# Designing a nanobody against a Bacillota peptidase

The target is a peptidase A2 domain-containing protein from Bacillota.

Target sequence: MKIRLENGLPIVSLRIEYRDKKIELDNVLIDTGSSNTIIDADLAGDVGIEIDPIKGKAKRMYGVGGESELCYEQPVSRLKIDSKILEEFRLQLGITRETYGFDAILGSDYFISQKSIIDYKTYSIK

Starting nanobody, numbered sequentially: DVQLVESGGGLVQPGGSLRLSCAASESLSRIKNMAWYRQGPGEQRELVAVINSSGSTNYADSVKGRFTISRDNAKNMVYLLMSNLRPEDTAVYYCNRLNARPWGQGTQVTVSS

In silico complex, binder last:
């Protein structure tokens, strides 16, 4: 992934594939200060990731200022993000585009699970 | 922005029933997931029910078996049918996409003898 700086924030474009569908996300925030990865629920739905009424549940997420947000969290298997395949990844779904202006937020859970390197010298994620 | 207007709240006795309505300003066919939330006195807002685009539903444990969420995409409506109401169900009820902002004004449900 290549990093762009937008208003000082690290933004990437990435491709999500799930089952037989794929979508390009152009406005994804890299946020190592977030423990969880969130994909916009409507965009996730476009690749067939909808609320799982059996395995999913609401989760309350707390921000730095102490405000909380409700997200819907569910396990998703065989989620492909660019070249990386995630098995049984606990994905959060929320309306990030209208709330924060991002298509998704990649959190520490993604980078730890994939053993990624965030390189600000080359503006890339390996 | 999708604007959502909740209605149908009121005063009801324990064991009673009420149907809440949510009118959307845009076509619901583009919206994958719709939800009902509630906020009781002095409490944080909590998710009550969710429905996806295929009509599959999930509920909070406290309302499972008593509440039914539904959607009518042709009428741009989402509903919450509440039955066997309890005093603990007293809250302002909000319709929304999954945790989108801004929130509507909500509709007050009061369960009191």
């Amino acid at each position: 992934m290549k990093i762009r700086l937008e208003n000082g924030l690290p933004i990437v474009s990435l491709r999500i594939e799930y089952r037989d569908k794929k979508i390009e996300l152009d406005n994804v925030l890299i946020d190592t200060g977030s423990s969880n990865t969130i994909i916009d629920a409507d965009l996730a739905g476009d690749v067939g990731i909808e609320i799982d009424p059996i395995k999913g549940k609401a989760k309350r997420m707390y921000g730095v200022g102490g405000e909380s947000e409700l997200c819907y969290e569910q396990p998703v298997s065989r989620l492909k993000i660019d070249s990386k395949i995630l098995e049984e990844f606990r994905l959060q779904l929320g309306i990030t585009r209208e709330t924060y202006g991002f298509d998704a937020i990649l959190g520490s859970d993604y980078f730890i699970s994939q053993k990624s390197i965030i390189d600000y010298k080359t503006y890339s994620i390996k | 922005d999708v604007q959502l207007v909740e209605s149908g709240g009121g005063l009801v006795q324990p064991g009673g029933s009420l149907r809440l309505s949510c009118a959307a300003s845009e076509s619901l066919s583009r919206i994958k997931n719709m939800a009902w939330y509630r906020q009781g006195p002095g409490e944080q807002r909590e998710l009550v029910a969710v429905i996806n685009s295929s009509g599959s539903t999930n509920y909070a444990d406290s309302v499972k078996g008593r509440f039914t969420i539904s959607r009518d995409n042709a009428k741009n409506m989402v509903y919450l049918l509440m039955s066997n109401l309890r005093p603990e169900d007293t809250a302002v009820y909000y319709c929304n996409r999954l945790n989108a902002r801004p929130w509507g004004q909500g509709t007050q449900v009061t369960v009191s003898s």

Every structure and binding outcome here comes from computation, not measurement.

## 1. Asn33→Arg + Ser54→Glu

The binder's CDR1 Asn33 rests on target Ile51, and CDR2 Ser54 grazes target Glu50. How does adding two charges fare?

Predicted binding is reduced, and no reliable pose emerges. Arginine may suit the nonpolar Ile51 poorly, or the glutamates may repel each other.

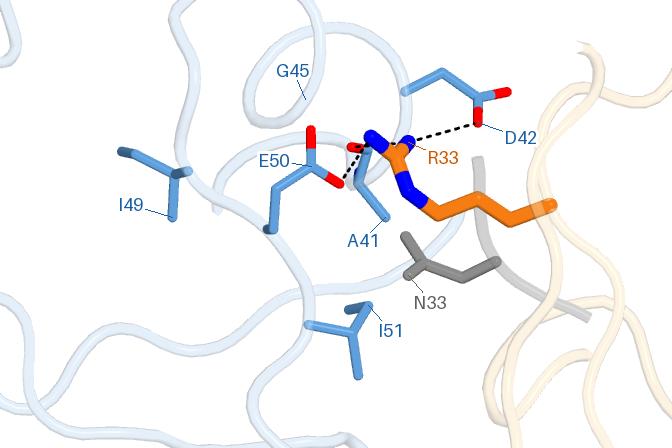
Asn33→Arg near target Asp42, Glu50 and Ile51, with the old side chain gray, the new orange and the target blue. These views use one predicted model apiece and draw its polar contacts as dashes; some don't hold up in repeat predictions, and the text doesn't count them.

## 2. Arg97→Tyr + Leu98→Glu

In CDR3, Arg97 forms salt bridges with target Asp42 and Glu98, while Leu98 contacts target Ile51. What follows from replacing both?

The candidate ranks lower, its placement uncertain. Removing a positive charge and adding a negative one probably suits this acidic neighborhood badly.

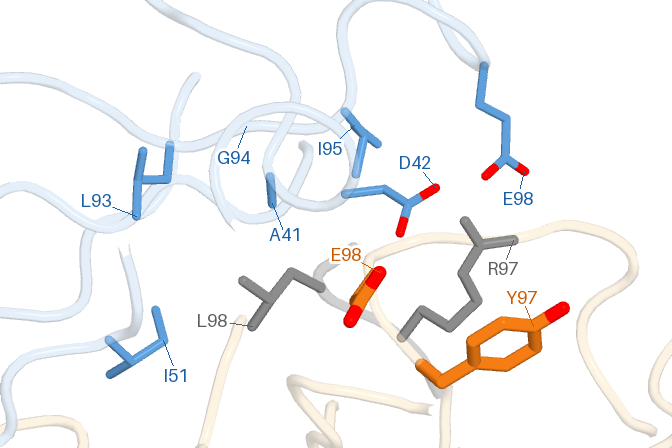
Arg97→Tyr + Leu98→Glu beside target Asp42, Ile51 and Glu98.

## 3. Asn52→Arg + Ala100→Ile

CDR2 Asn52 lies against target Glu50, and CDR3 Ala100 against target Ile95. What do larger side chains do here?

Computed binding goes down. Without a dependable pose the cause is unclear, though either could crowd the interface.

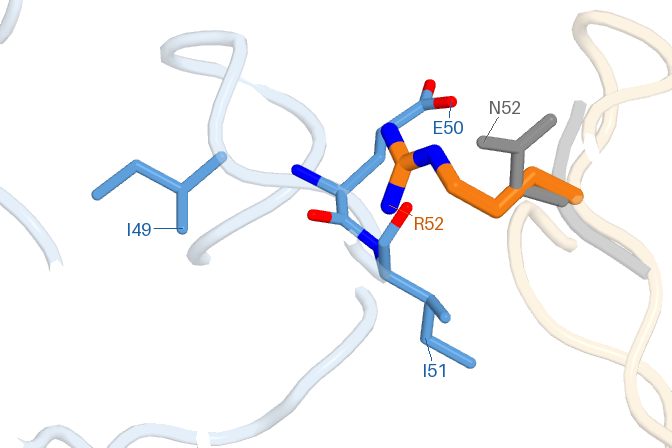
Asn52→Arg overlaid on the earlier pose, near target Glu50 and Ile51.

## 4. Ile51→Asp + Asn58→His

The binder's Ile51 makes no steady target contact. Asn58, also in CDR2, hydrogen-bonds to target Tyr72 and the backbone of Pro53 and Gly56. How does this candidate rank?

It ranks higher and becomes the working design. His58 keeps the Gly56 bond and packs against target Gly56, Lys57 and Tyr72, while Asp51 still lacks a steady partner. Binder Ser56 gains packing and a backbone hydrogen bond with target Ile51, and Ala100 leaves target Ile95. CDR2 may sit better, but neither mutation can be credited alone.

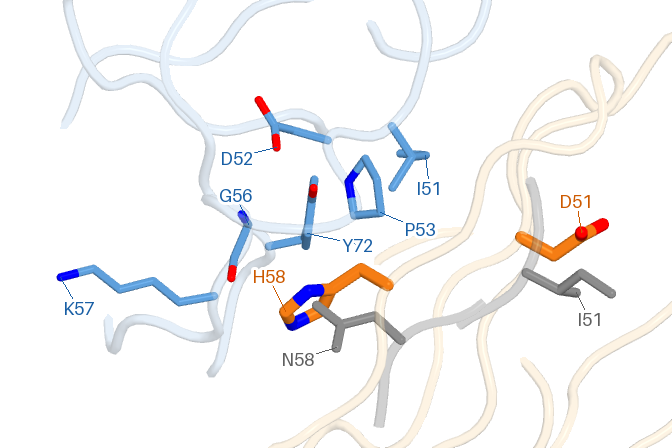
Ile51→Asp + Asn58→His near target Pro53, Gly56, Lys57 and Tyr72.

## 5. Ile31→Thr + Thr57→Ile

CDR1 Ile31 brushes target Asp42, and CDR2 Thr57 skims target residues 51–53. What happens when they trade identities?

The pair is predicted to be harmful and leaves the pose unresolved. Such light contacts do not explain the loss.

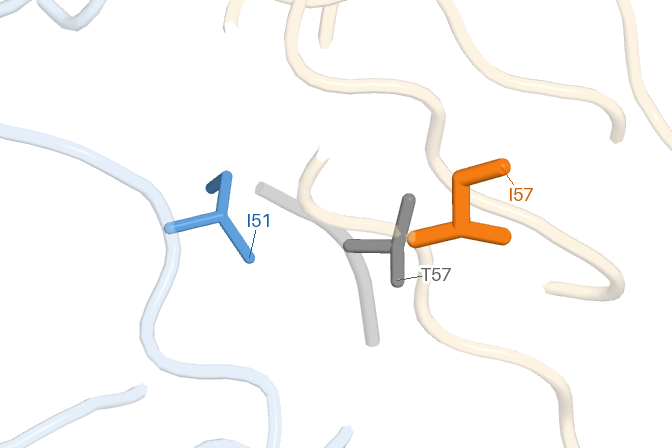
Thr57→Ile beside target Ile51.

## 6. Val50→Phe + Asn99→Val

CDR2 Val50 sits against target Ile51 and Tyr72, while CDR3 Asn99 lightly touches target Glu69, Leu70 and Cys71. What does this more hydrophobic pair do?

Computed binding falls sharply, with no trustworthy pose. The ring may not fit valine's space, and Val99 loses a side chain that can hydrogen-bond.

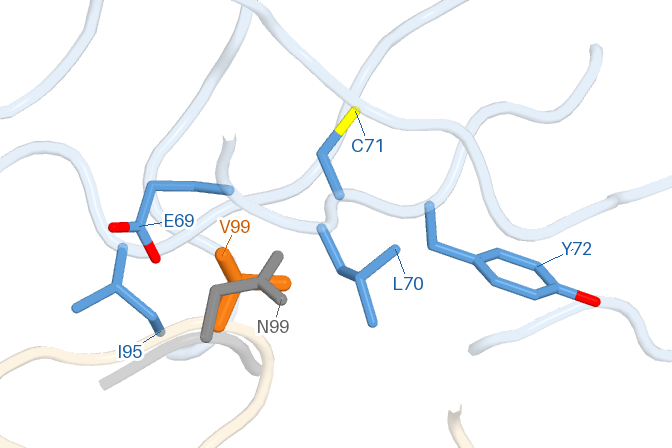
Asn99→Val near target Glu69, Leu70 and Cys71.

## 7. Arg30→Ser + Asn99→Ala

CDR1 Arg30 forms a salt bridge with target Glu98, and Asn99 skirts target residues 69–71. How does shortening both turn out?

Predicted binding is reduced, and the docking is uncertain. The missing charge or the missing amide could be responsible.

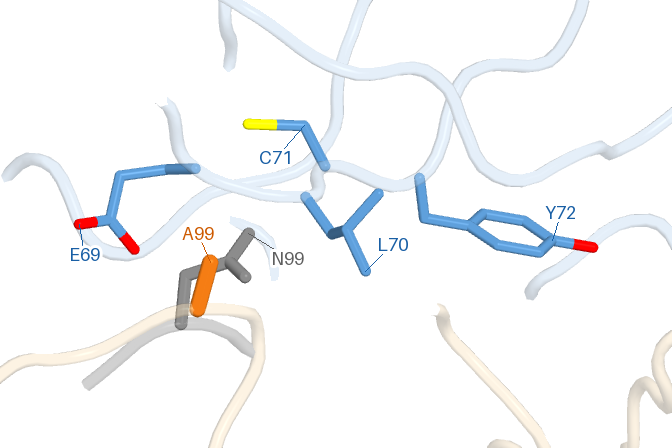
Asn99→Ala beside target Glu69, Leu70 and Cys71.

## 8. Ser54→Thr + Thr57→Tyr

Binder Ser54 only just reaches target Glu50, as Thr57 does target residues 51–53. What comes of enlarging them?

The candidate ranks lower. Thr54 still grazes Glu50, and Tyr57 merely brushes target Ile51 and Pro53. The added bulk finds no real packing, but the contacts give no clear reason for the decline.

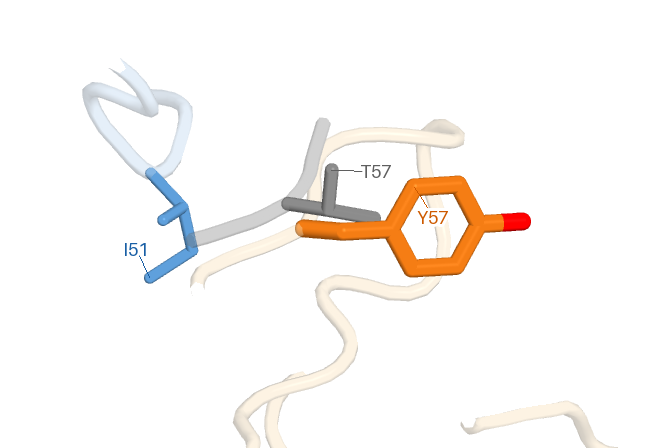
Thr57→Tyr near target Ile51.

## 9. Ile31→Asn + Val50→Tyr

Binder Ile31 has a glancing contact with target Asp42, and Val50 meets target Ile51 and Tyr72. How does this pair fare?

It is predicted to be severely damaging, and no convincing pose forms. A second large loss with a ring at position 50 suggests limited room, although both involve another mutation.

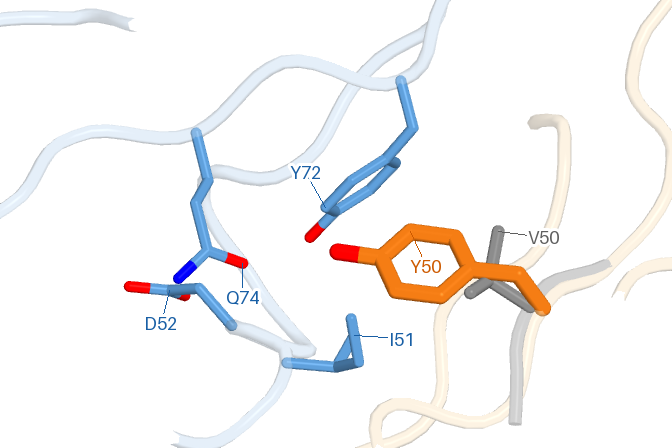
Val50→Tyr overlaid on the earlier pose, near target Ile51 and Tyr72.

## 10. Ser56→Thr + Thr57→Asn

Binder Ser56 touches target Glu50 and Ile51 and hydrogen-bonds to the latter's backbone. Thr57 skims the same loop. What do these polar substitutions do?

Computed binding goes down, leaving the placement in doubt. Threonine's extra methyl might disturb the close fit at 56, or Asn57 might alter CDR2's shape.

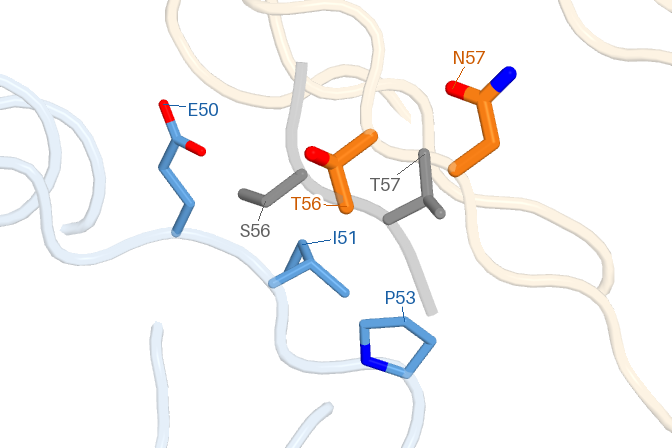
Ser56→Thr + Thr57→Asn near target Glu50, Ile51 and Pro53.

## 11. His58→Asn + Leu98→Phe

Binder His58 contacts target Gly56, Lys57 and Tyr72, and Leu98 now rests on target Leu93. What results from restoring asparagine while adding a ring?

Predicted binding is improved, and this becomes the working design. The pose shifts, with Phe98 reaching target Ala41, Ile51, Tyr72 and Leu93. Asn58 hydrogen-bonds to target Glu50 and the Ile51 backbone, and Asn33 to target Asp42, while framework Gln44 loses its bond to target Arg60. Fuller coverage of the hydrophobic patch is a plausible cause, though the mutations are not separated.

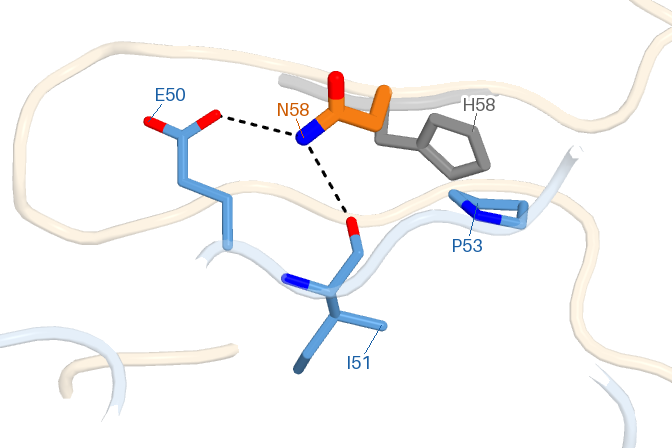
His58→Asn near target Glu50, Ile51 and Pro53, with the old binder overlaid on the new pose.

## 12. Val50→Gly + Arg97→Tyr

Binder Val50 packs against target Ile51, and Arg97 pairs with target Glu98. Where does this candidate rank?

It ranks far lower, with no settled pose. Glycine probably leaves a gap, and tyrosine cannot form the salt bridge.

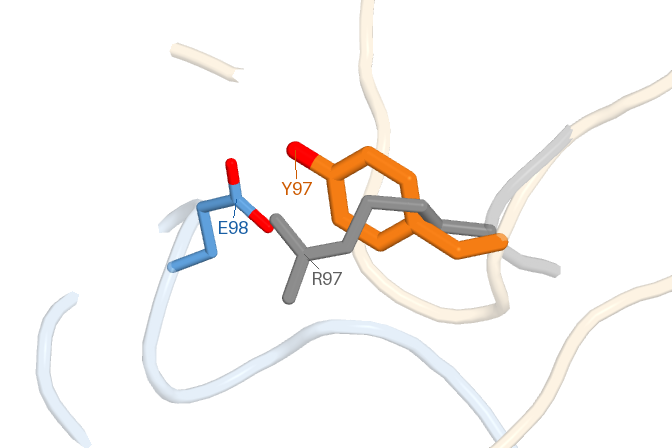
Arg97→Tyr overlaid on the earlier pose, beside target Glu98.

## 13. Ser56→Thr + Asn58→Ser

Binder Ser56 hydrogen-bonds to target Glu50. Asn58 bonds to Glu50 and the target's Ile51 backbone, and touches its Pro53. What do these small changes do?

They are predicted to be harmful. Thr56 keeps its bond and adds packing on Glu50, but Ser58 retains only the Pro53 contact. Serine is probably too short for the bonds that asparagine or histidine makes.

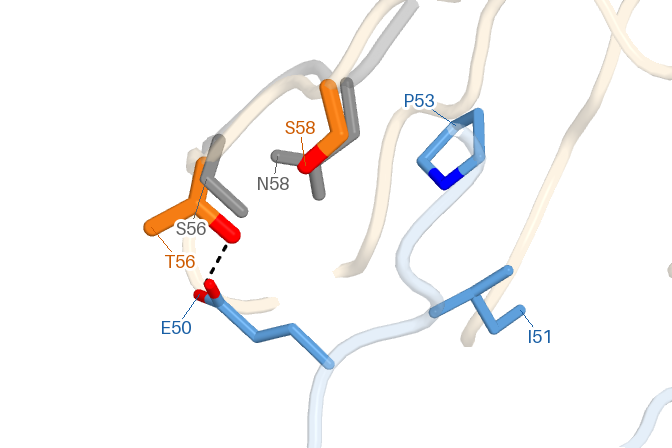
Ser56→Thr + Asn58→Ser beside target Glu50, Ile51 and Pro53.

## 14. Phe98→Tyr + Asn99→Val

Binder Phe98 covers target Ala41, Ile51, Tyr72 and Leu93, and Asn99 hydrogen-bonds to the backbone of target Leu70. How does changing both turn out?

Predicted binding is greatly reduced, and the pose is unreliable. Tyrosine may bury an unpaired hydroxyl, while valine removes the amide that likely anchors CDR3.

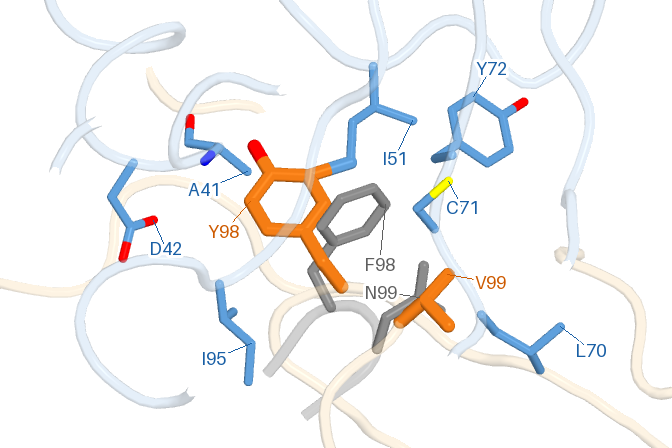
Phe98→Tyr + Asn99→Val near target Ala41, Ile51, Leu70 and Tyr72.

## 15. Asn33→Phe + Asn52→Ser

Binder Asn33 hydrogen-bonds to target Asp42 and the Ala41 backbone, and touches target Ile51. Asn52 grazes target Glu50. What follows from replacing these amides?

Computed binding goes up substantially, making this the working design. Phe33 nestles among target Ala41, Ala44, Gly45, Ile49, Ile51 and Leu93, while Ser52 only brushes Ile51. The pose shifts again, restoring the bond from Gln44 to target Arg60 and breaking that from Asn58 to target Glu50. Filling a nonpolar pocket likely outweighs the lost hydrogen bonds, though Ser52 may contribute.

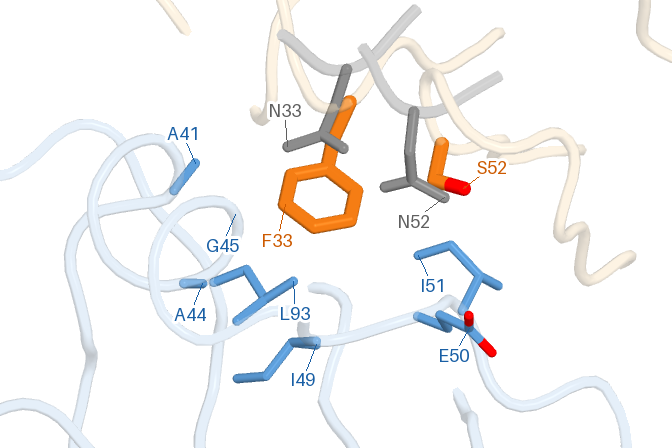
Asn33→Phe + Asn52→Ser among target Ala41, Ala44, Gly45, Ile49, Ile51 and Leu93.

## 16. Phe33→Leu + Ser52→Pro

Binder Phe33 occupies that pocket, and Ser52 lightly meets target Ile51. How do leucine and proline compare?

They rank far lower and yield no credible pose. Leucine may underfill the pocket, or proline may distort CDR2.

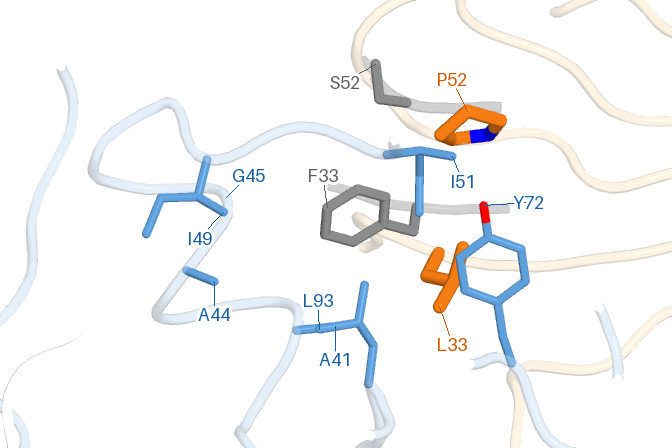
Phe33→Leu + Ser52→Pro near target Ala41, Ile49, Ile51 and Leu93.

## 17. Ser54→Tyr + Arg97→Leu

Binder Ser54 skims target Glu50, and Arg97 keeps its salt bridge with target Glu98. What does this pair do?

It is predicted to be very damaging, with the docking unresolved. Losing the charge is a likely cause, consistent with the other Arg97 replacements, but Tyr54 could share the blame.

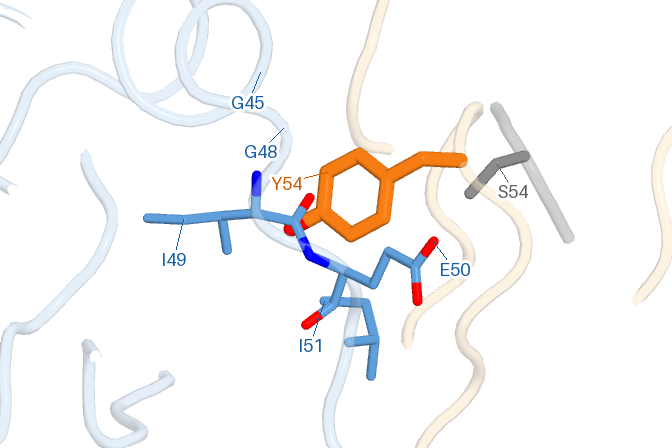
Ser54→Tyr overlaid on the earlier pose, near target Ile49, Glu50 and Ile51.

## What the target wants

Candidate 15 is the best overall, ranking far above the start with a confidently predicted interface. It carries Asn33→Phe + Ile51→Asp + Asn52→Ser + Leu98→Phe.

Final sequence: DVQLVESGGGLVQPGGSLRLSCAASESLSRIKFMAWYRQGPGEQRELVAVDSSSGSTNYADSVKGRFTISRDNAKNMVYLLMSNLRPEDTAVYYCNRFNARPWGQGTQVTVSS

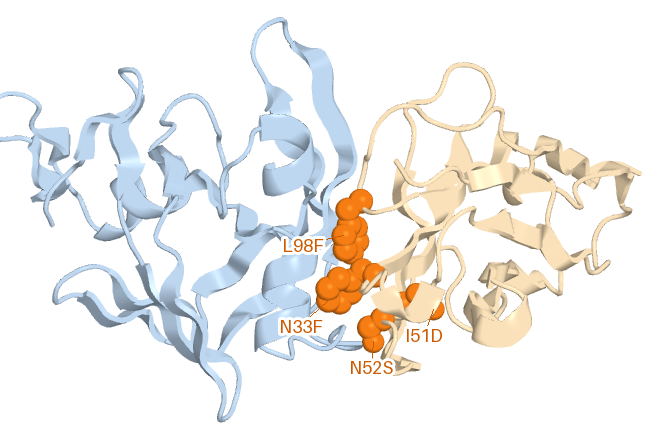
The final complex, with the target pale blue, the binder pale orange and side chains that differ from the start as orange spheres.

The predictions favor phenylalanines at binder positions 33 and 98, covering the hydrophobic surface around target Ala41, Ile51 and Leu93. Beside them, a compact Val50 and framework Leu47 meet target Tyr72.

Around this core they favor polar anchors: Ser56 and Asn58 bonding to the backbone of the target's 51–56 loop, and Asn99 to that of target Leu70. Arg97 and Arg101 supply positive charges for target Glu98 and Glu69.

Every mutation was tested in a pair, so the cautions are inferences. The predictions argue against charges at 33 or 98, rings or glycine at 50, uncharged residues at 97, serine at 58 and nonpolar replacements for Asn99. Extra bulk at the lightly touching positions 52, 54 and 57 brings no predicted benefit in any pair tried.